The target was a CoA-binding domain-containing protein from the Terrabacteria group.

Target sequence: MVSRERLDEFIRAHRWAVVGASEDRSKFGNITYRELLSRGKEVYPVNPKAERVEGATCYPSLTALPQPVDRVLIVVPPKQGEAVVKEALEAGVDKVWFQPGAESDEALAYCEAHGMEAIAGHCILRTR

Starting binder sequence: MLEIYKKYKEEYKNDEDAPFALMQLAFRLNIDGILSKEEALEFGKFVAREYVKDPDKREKAIEKVEEAFNQ

Structure prediction before any mutation:
């Protein structure tokens, strides 16, 4: 179980990527992207199927980002989430946040095996 | 029976990621004040019951939904 202090420290990071960001404002990938921006974060949308999100350049992958990020928020179905954590490690990011339902036993095991910190079971919108 | 769940299930019937999208919707509806925590939890359980066919995986999914709403 992750302590409240650990969650607070995790969320205080400034530069984030949102994997699963979307132009569709009804989807959680868009909602979380805009929420992190409203908290004053520097946020990069990542989605191989989109060129722009909310007027910002959307990147096809974490390895395509123009600079490293401190945290990755994962807002994709669990089938895709394992590939995202592998890509995060390749891009040099060792701290990831799964939206509830995005995690899988395989992705969490991968994170543990490679010394990556993973937050699961917590909704970023409900966490300050 | 949760009528709001039936409404949104119908709206998302053509979304290939419907179970994931509906699960995220449960959190959004709670945060927006449309559903109480208990109502949003029941919404998430309906998603698990309807989309996860394997009984063991379904019970695990329900447990994860409970954990996520109870922090």
């Amino acid at each position: 179980m992750v302590s409240r202090e650990r969650l607070d420290e995790f969320i205080r990071a400034h530069r984030w990527a949102v994997v699963g960001a979307s132009e569709d404002r009804s989807k959680f990938g868009n909602i979380t992207y805009r929420e992190l921006l409203s908290r004053g974060k520097e946020v990069y949308p990542v989605n191989p199927k989109a060129e722009r999100v909310e007027g910002a350049t959307c990147y096809p992958s974490l390895t395509a980002l123009p600079q490293p990020v401190d945290r990755v928020l994962i807002v994709v179905p669990p089938k895709q989430g394992e590939a995202v954590v592998k890509e995060a490690l390749e891009a040099g990011v060792d701290k990831v946040w799964f939206q509830p339902g995005a995690e899988s036993d395989e992705a969490l095991a991968y994170c543990e095996a490679h010394g990556m910190e993973a937050i699961a079971g917590h909704c970023i919108l409900r966490t300050r | 029976m949760l009528e709001i769940y039936k409404k949104y299930k119908e709206e998302y019937k053509n979304d290939e990621d419907a179970p994931f999208a509906l699960m995220q919707l449960a959190f959004r509806l709670n945060i927006d004040g449309i559903l109480s925590k208990e109502e949003a939890l029941e919404f998430g359980k309906f998603v698990a019951r309807e989309y996860v066919k394997d009984p063991d995986k379904r019970e695990k999914a329900i447990e994860k939904v409970e954990e996520a709403f109870n922090q």

All structures and outcomes described here were computed, and none was confirmed by experiment.

The first candidate carried A68G in helix 4 of the binder, where alanine rested against the target's Pro100 and Gly121. Predicted affinity was lower, and no reliable binding geometry emerged. Glycine removes the methyl group and tends to loosen a helix, either of which could have weakened this contact.

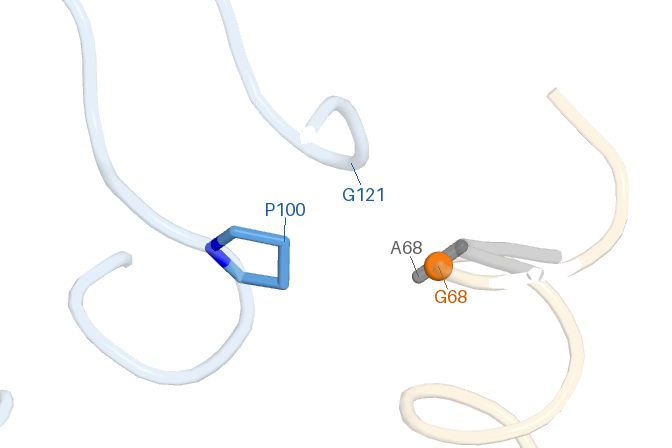
A68G beside the target's Pro100 and Gly121, with the old side chain in gray, the new one in orange and target residues in blue. These views use one predicted model apiece and draw its polar contacts as dashes; the text counts only contacts that most of the models share.

D15H replaced a loop aspartate that grazed the target's Lys27. The edit was predicted to destabilize the complex. The binder's placement became uncertain, so the cause was unclear, although a negative charge near that lysine may have mattered more than the light contact suggested.

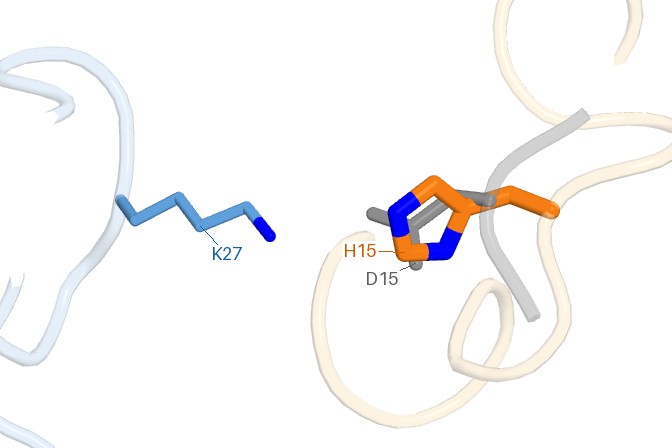
D15H near the target's Lys27, with the variant laid onto the parent's pose.

A68F put an aromatic ring in place of the methyl group facing the target's Pro100 and Gly121. This was expected to hurt binding, and the candidate could not be docked with any certainty. Proline and glycine offer a compact surface close to the backbone, which probably left too little room for phenylalanine.

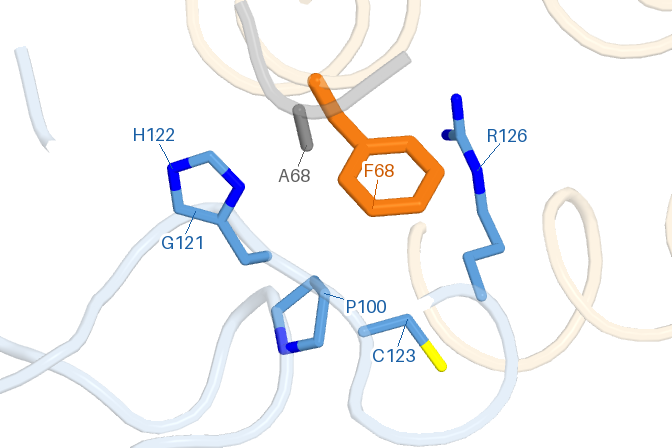
A68F with the target's Pro100, Gly121, His122, Cys123 and Arg126.

In helix 2, F20Y added a hydroxyl to a ring that nestled among the target's Val75, Val76, Pro77, Gly101 and Ala102. The modelled interface deteriorated, leaving no dependable arrangement of the two chains. This largely nonpolar site seemed ill suited to a polar group, which must shed its water to be buried and may also have crowded its neighbours.

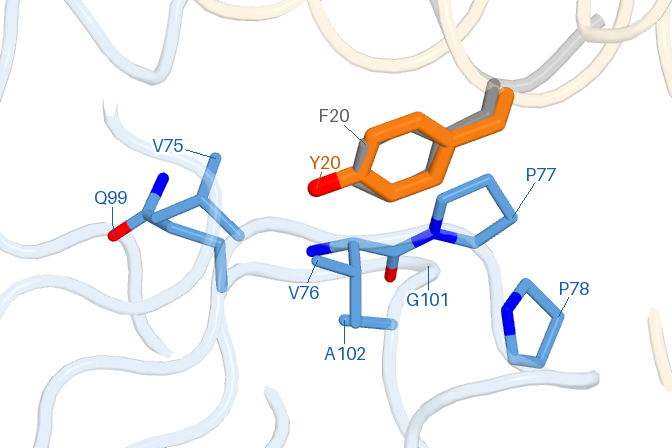
F20Y among the target's Val75, Val76, Pro77, Gly101 and Ala102.

A68D introduced a charge where alanine met the target's Pro100 and Gly121. Predicted affinity was essentially unchanged, and the starting design remained the parent sequence. Aspartate kept both contacts but lay near the like charge of the target's Glu103, while the binder's Asn30 lost its hydrogen bond to the target's Arg126. The position apparently accepted a short side chain even when it was charged.

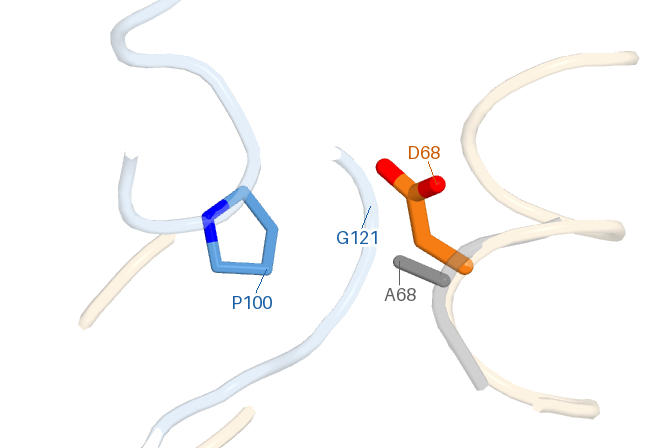
A68D next to the target's Pro100 and Gly121.

Q71N shortened the binder's C-terminal residue, which lay against the target's His122. The edit was predicted to boost binding and entered the parent sequence. Asparagine held on to His122 and added a hydrogen bond to the backbone of the target's Gly121. With one less methylene, the amide probably sat at a better distance from that backbone.

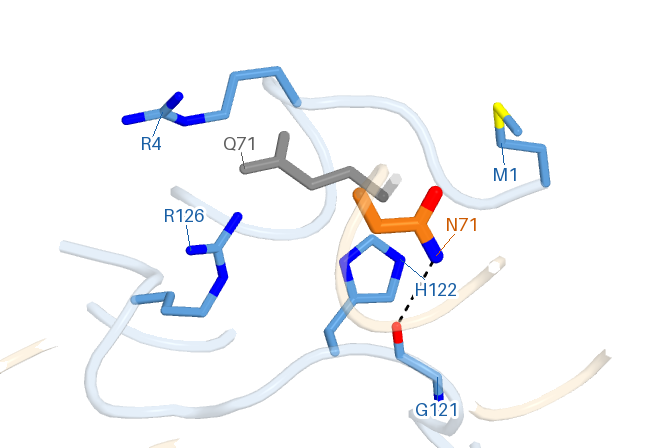
Q71N with the target's Gly121, His122 and Arg126.

The next candidate combined A21Q/M23Q/E67N. In helix 2, Ala21 had no persistent partner and Met23 brushed the target's Pro100, while Glu67 in helix 4 just reached the target's Gly121. The modelled interface improved, and all three edits were carried forward.

Gln21 now leaned on the target's Lys27 and hydrogen-bonded to the backbone of its Phe28, whereas Gln23 and Asn67 stayed marginal. The binder's Glu11 and Tyr12 also gained hydrogen bonds to the target's Ser26. Better engagement of this target loop was a plausible explanation, but no single edit could be credited.

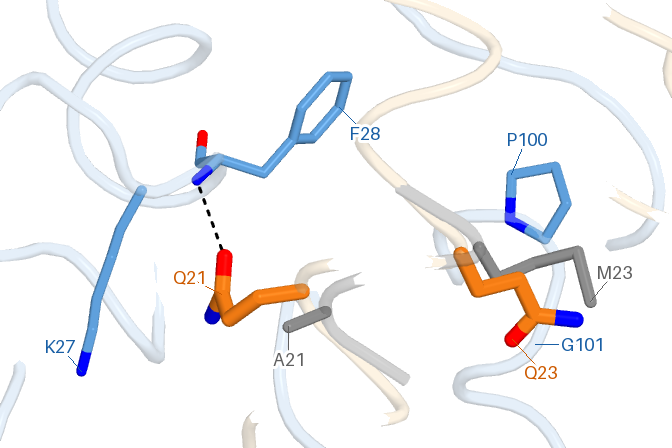
A21Q and M23Q with the target's Lys27, Phe28, Pro100 and Gly101.

F20H/R28K/A68V altered three contact residues. Phe20 occupied the target's Val75–Pro77 and Gly101–Ala102 site, Arg28 lay across the target's Phe28 and Ile31, and Ala68 touched its Pro100. Predicted affinity was far lower, with no trustworthy model of the complex. A polar ring at position 20 may have been unwelcome, as with tyrosine, and β-branched valine suits helices less well than alanine, but the effects could not be separated.

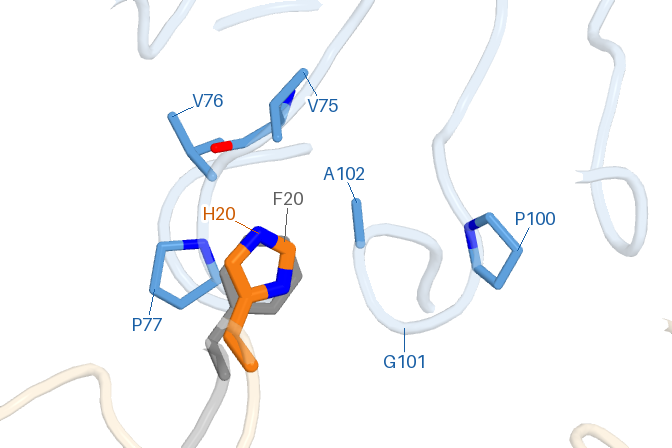
F20H among the target's Val75, Val76, Pro77, Gly101 and Ala102.

E11K/Q24A/F27L/N67E spanned three helices. Glu11 had hydrogen-bonded to the target's Ser26, close to the like charge of its Asp24. Gln24 had touched the target's Phe28 and hydrogen-bonded to its Gln99 and Pro100 backbone. Phe27 had contacted the target's Phe28, Pro100, Cys123 and Arg126, and Asn67 had skimmed its Gly121. Together the edits were predicted to diminish binding, and the set was dropped.

Lys11 formed a salt bridge with the target's Asp24, but Ala24 lacked the glutamine's hydrogen bonds, Leu27 fell short of the target's Arg126, and Glu67 brought negative charge near the target's Glu103. The losses presumably outweighed any gain.

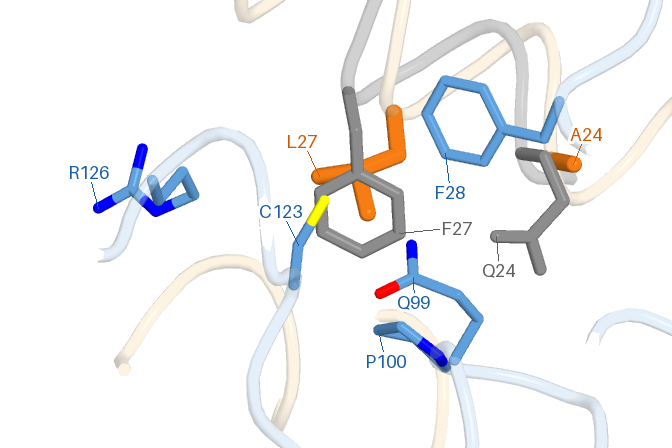
F27L and Q24A with the target's Phe28, Gln99, Pro100, Cys123 and Arg126.

Q21F exchanged the glutamine that lay along the target's Lys27 and bonded to the backbone of its Phe28. The modelled interface deteriorated sharply. Phenylalanine found no lasting contact, and the binder's Tyr12 and Asp15 lost interactions with the target's Ser26 and Lys27, respectively. A flexible polar side chain appeared to fit this loop better than a rigid ring with no hydrogen-bonding group.

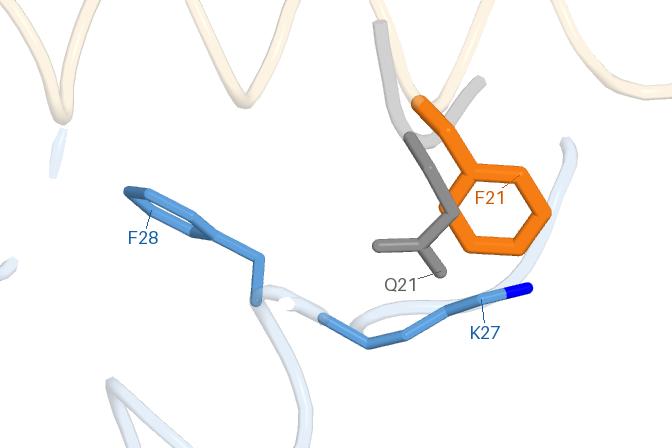
Q21F beside the target's Lys27 and Phe28.

E11K was then made alone in helix 1, replacing the glutamate that bonded to the target's Ser26 near its Asp24. Predicted affinity was higher, and this candidate became the parent sequence. Lys11 settled against Ser26, while the binder's Tyr12 gained a hydrogen bond to that serine and a contact with the target's Lys27. Relief of the repulsion from Asp24 was the likely benefit, even though the binder's Lys64 lost a salt bridge to the target's Glu103. A useful edit had evidently been hidden in the earlier combination.

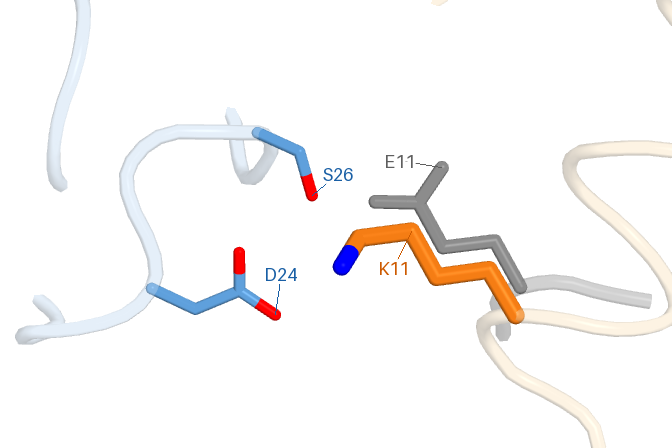
E11K near the target's Asp24 and Ser26.

D15E/E16D/R28L/N67K followed. In the binder's loop, Asp15 paired with the target's Lys27 near its Asp24, and Glu16 paired with its Lys49. Arg28 bonded to the backbone of the target's Ser26 and touched its Ile31, while Asn67 only grazed its Gly121. The combination was predicted to stabilize the complex, and all four edits were kept.

Glu15 preserved the salt bridge, whereas Asp16 had no regular partner. Leu28 covered the target's Phe28 and Ile31, and Lys67 rested on its Gly121. Matching leucine to two nonpolar side chains may have repaid the lost polar contacts, although no edit here was tested alone.

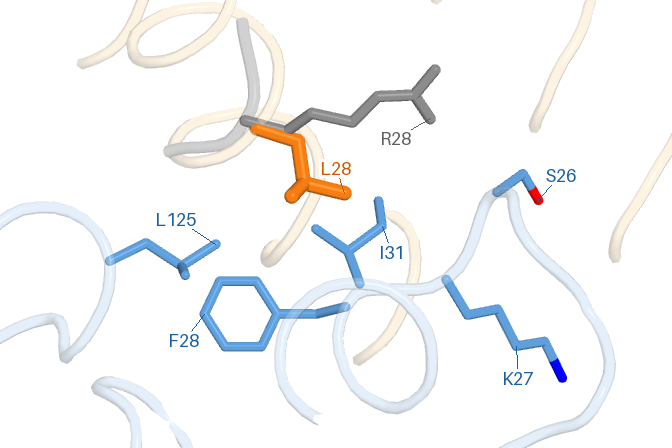
R28L with the target's Ser26, Lys27, Phe28, Ile31 and Leu125.

Q24A, now on its own, removed the helix 2 amide that lay against the target's Phe28 and Gln99 and hydrogen-bonded to its Gln99 and Pro100 backbone. This was expected to hurt binding severely. Alanine retained only the Phe28 contact, and the binder's Lys60 and Lys64 lost their bonds to the target's Asp105 and Glu103 backbone, respectively. The glutamine probably anchored helix 2 and helped align helix 4 as well.

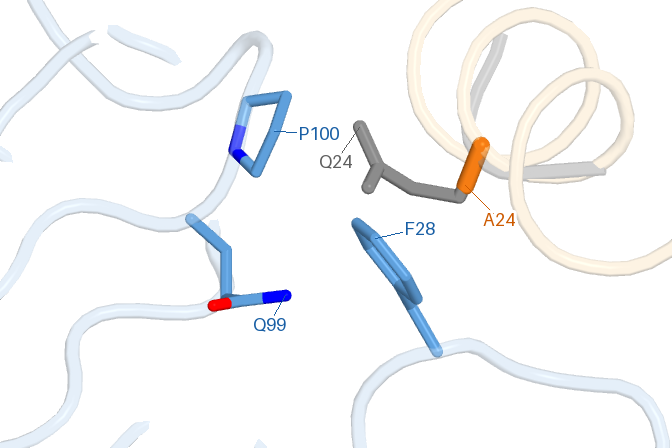
Q24A with the target's Phe28, Gln99 and Pro100.

F27L was likewise made singly, at a helix 2 ring that spanned the target's Pro100 and Cys123. Predicted affinity fell steeply. Leucine reached only Pro100, and the binder's Gln24 lost its hold on the target's Gln99. Hydrophobicity alone seemed insufficient, since the broad ring apparently both filled the site and steadied the nearby glutamine.

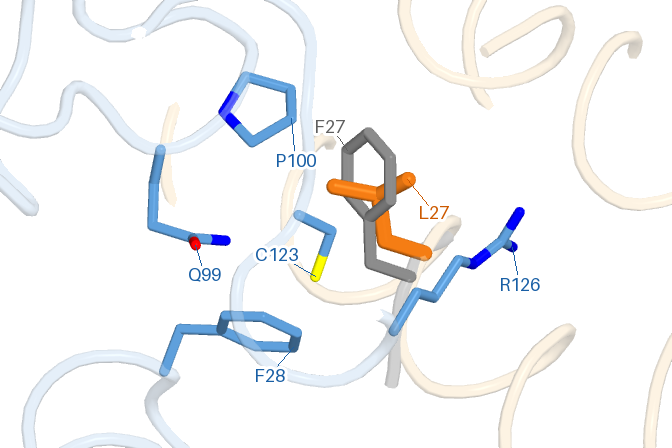
F27L with the target's Phe28, Gln99, Pro100, Cys123 and Arg126.

G44A added a methyl group in helix 3, where glycine had no sustained contact with the target. The modelled interface was much the same, and the parent sequence stood. Alanine made no contact either, and any gain in helix stability went unseen in predicted binding.

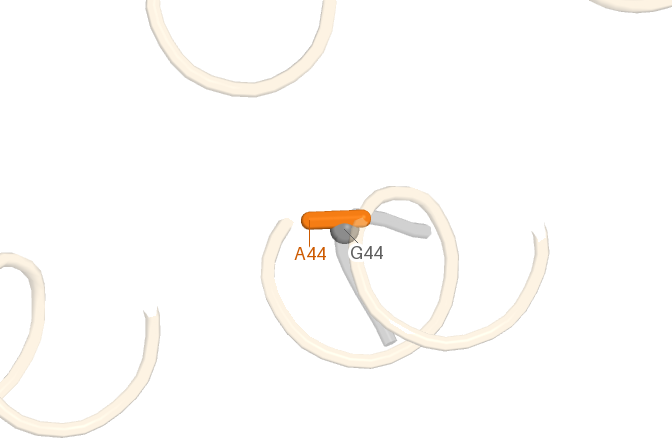
G44A, with no target residue close enough to be drawn.

Y12K replaced the helix 1 tyrosine that hydrogen-bonded to the target's Ser26 and lay against its Lys27. The edit was predicted to diminish binding greatly. Lysine still bonded to Ser26, but the Lys27 contact vanished, as did the salt bridge between the binder's Lys11 and the target's Asp24. A few contacts gained elsewhere did not compensate. The ring had probably offered Lys27 a surface to lie on, which another positive side chain could not supply.

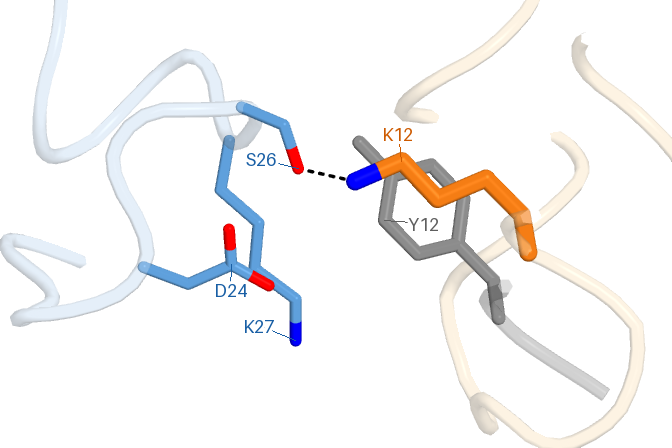
Y12K near the target's Asp24, Ser26 and Lys27.

The best design was therefore the one reached with D15E/E16D/R28L/N67K. Relative to the start it carried E11K/D15E/E16D/A21Q/M23Q/R28L/E67K/Q71N, its predicted affinity was far higher, and its interface was modelled with confidence.

Final binder sequence: MLEIYKKYKEKYKNEDDAPFQLQQLAFLLNIDGILSKEEALEFGKFVAREYVKDPDKREKAIEKVEKAFNN

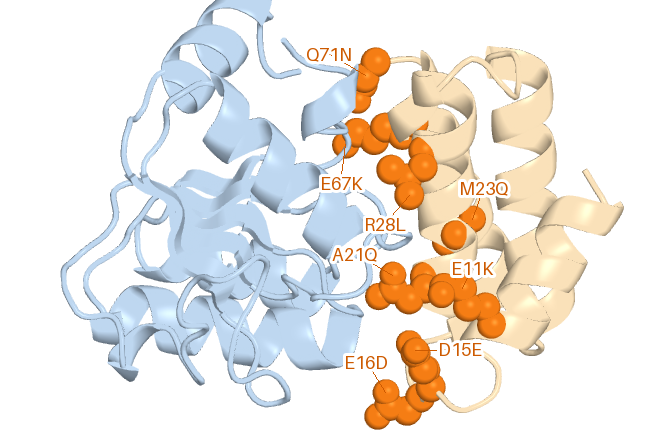
The final complex, with the target in pale blue, the binder in pale orange and side chains that differ from the start as orange spheres.

For this target, the predictions favored a core on binder helix 2, with phenylalanine at position 20 in the nonpolar site around the target's Val75–Pro77, glutamine at 24 bonding to its Gln99 and Pro100 backbone, and phenylalanine at 27 across its Pro100 and Cys123. Leu28 and Ile31 of the binder extended this surface toward the target's Phe28, Ile31 and Leu125, though neither was tested singly.

Along the target's Asp24–Phe28 stretch, the models preferred lysine at binder position 11, tyrosine at 12, an acidic residue at 15 and glutamine at 21. At the other edge they favored a short side chain at 68 against the target's Pro100 and asparagine at 71 reaching its Gly121 backbone, with the binder's Lys60 and Lys64 meeting the target's Asp105 and Glu103.

The predictions argued against a polar ring at binder position 20, trimming the side chains at 24 or 27, and placing glutamate at 11, lysine at 12, histidine at 15, phenylalanine at 21, or either glycine or a bulky ring at 68.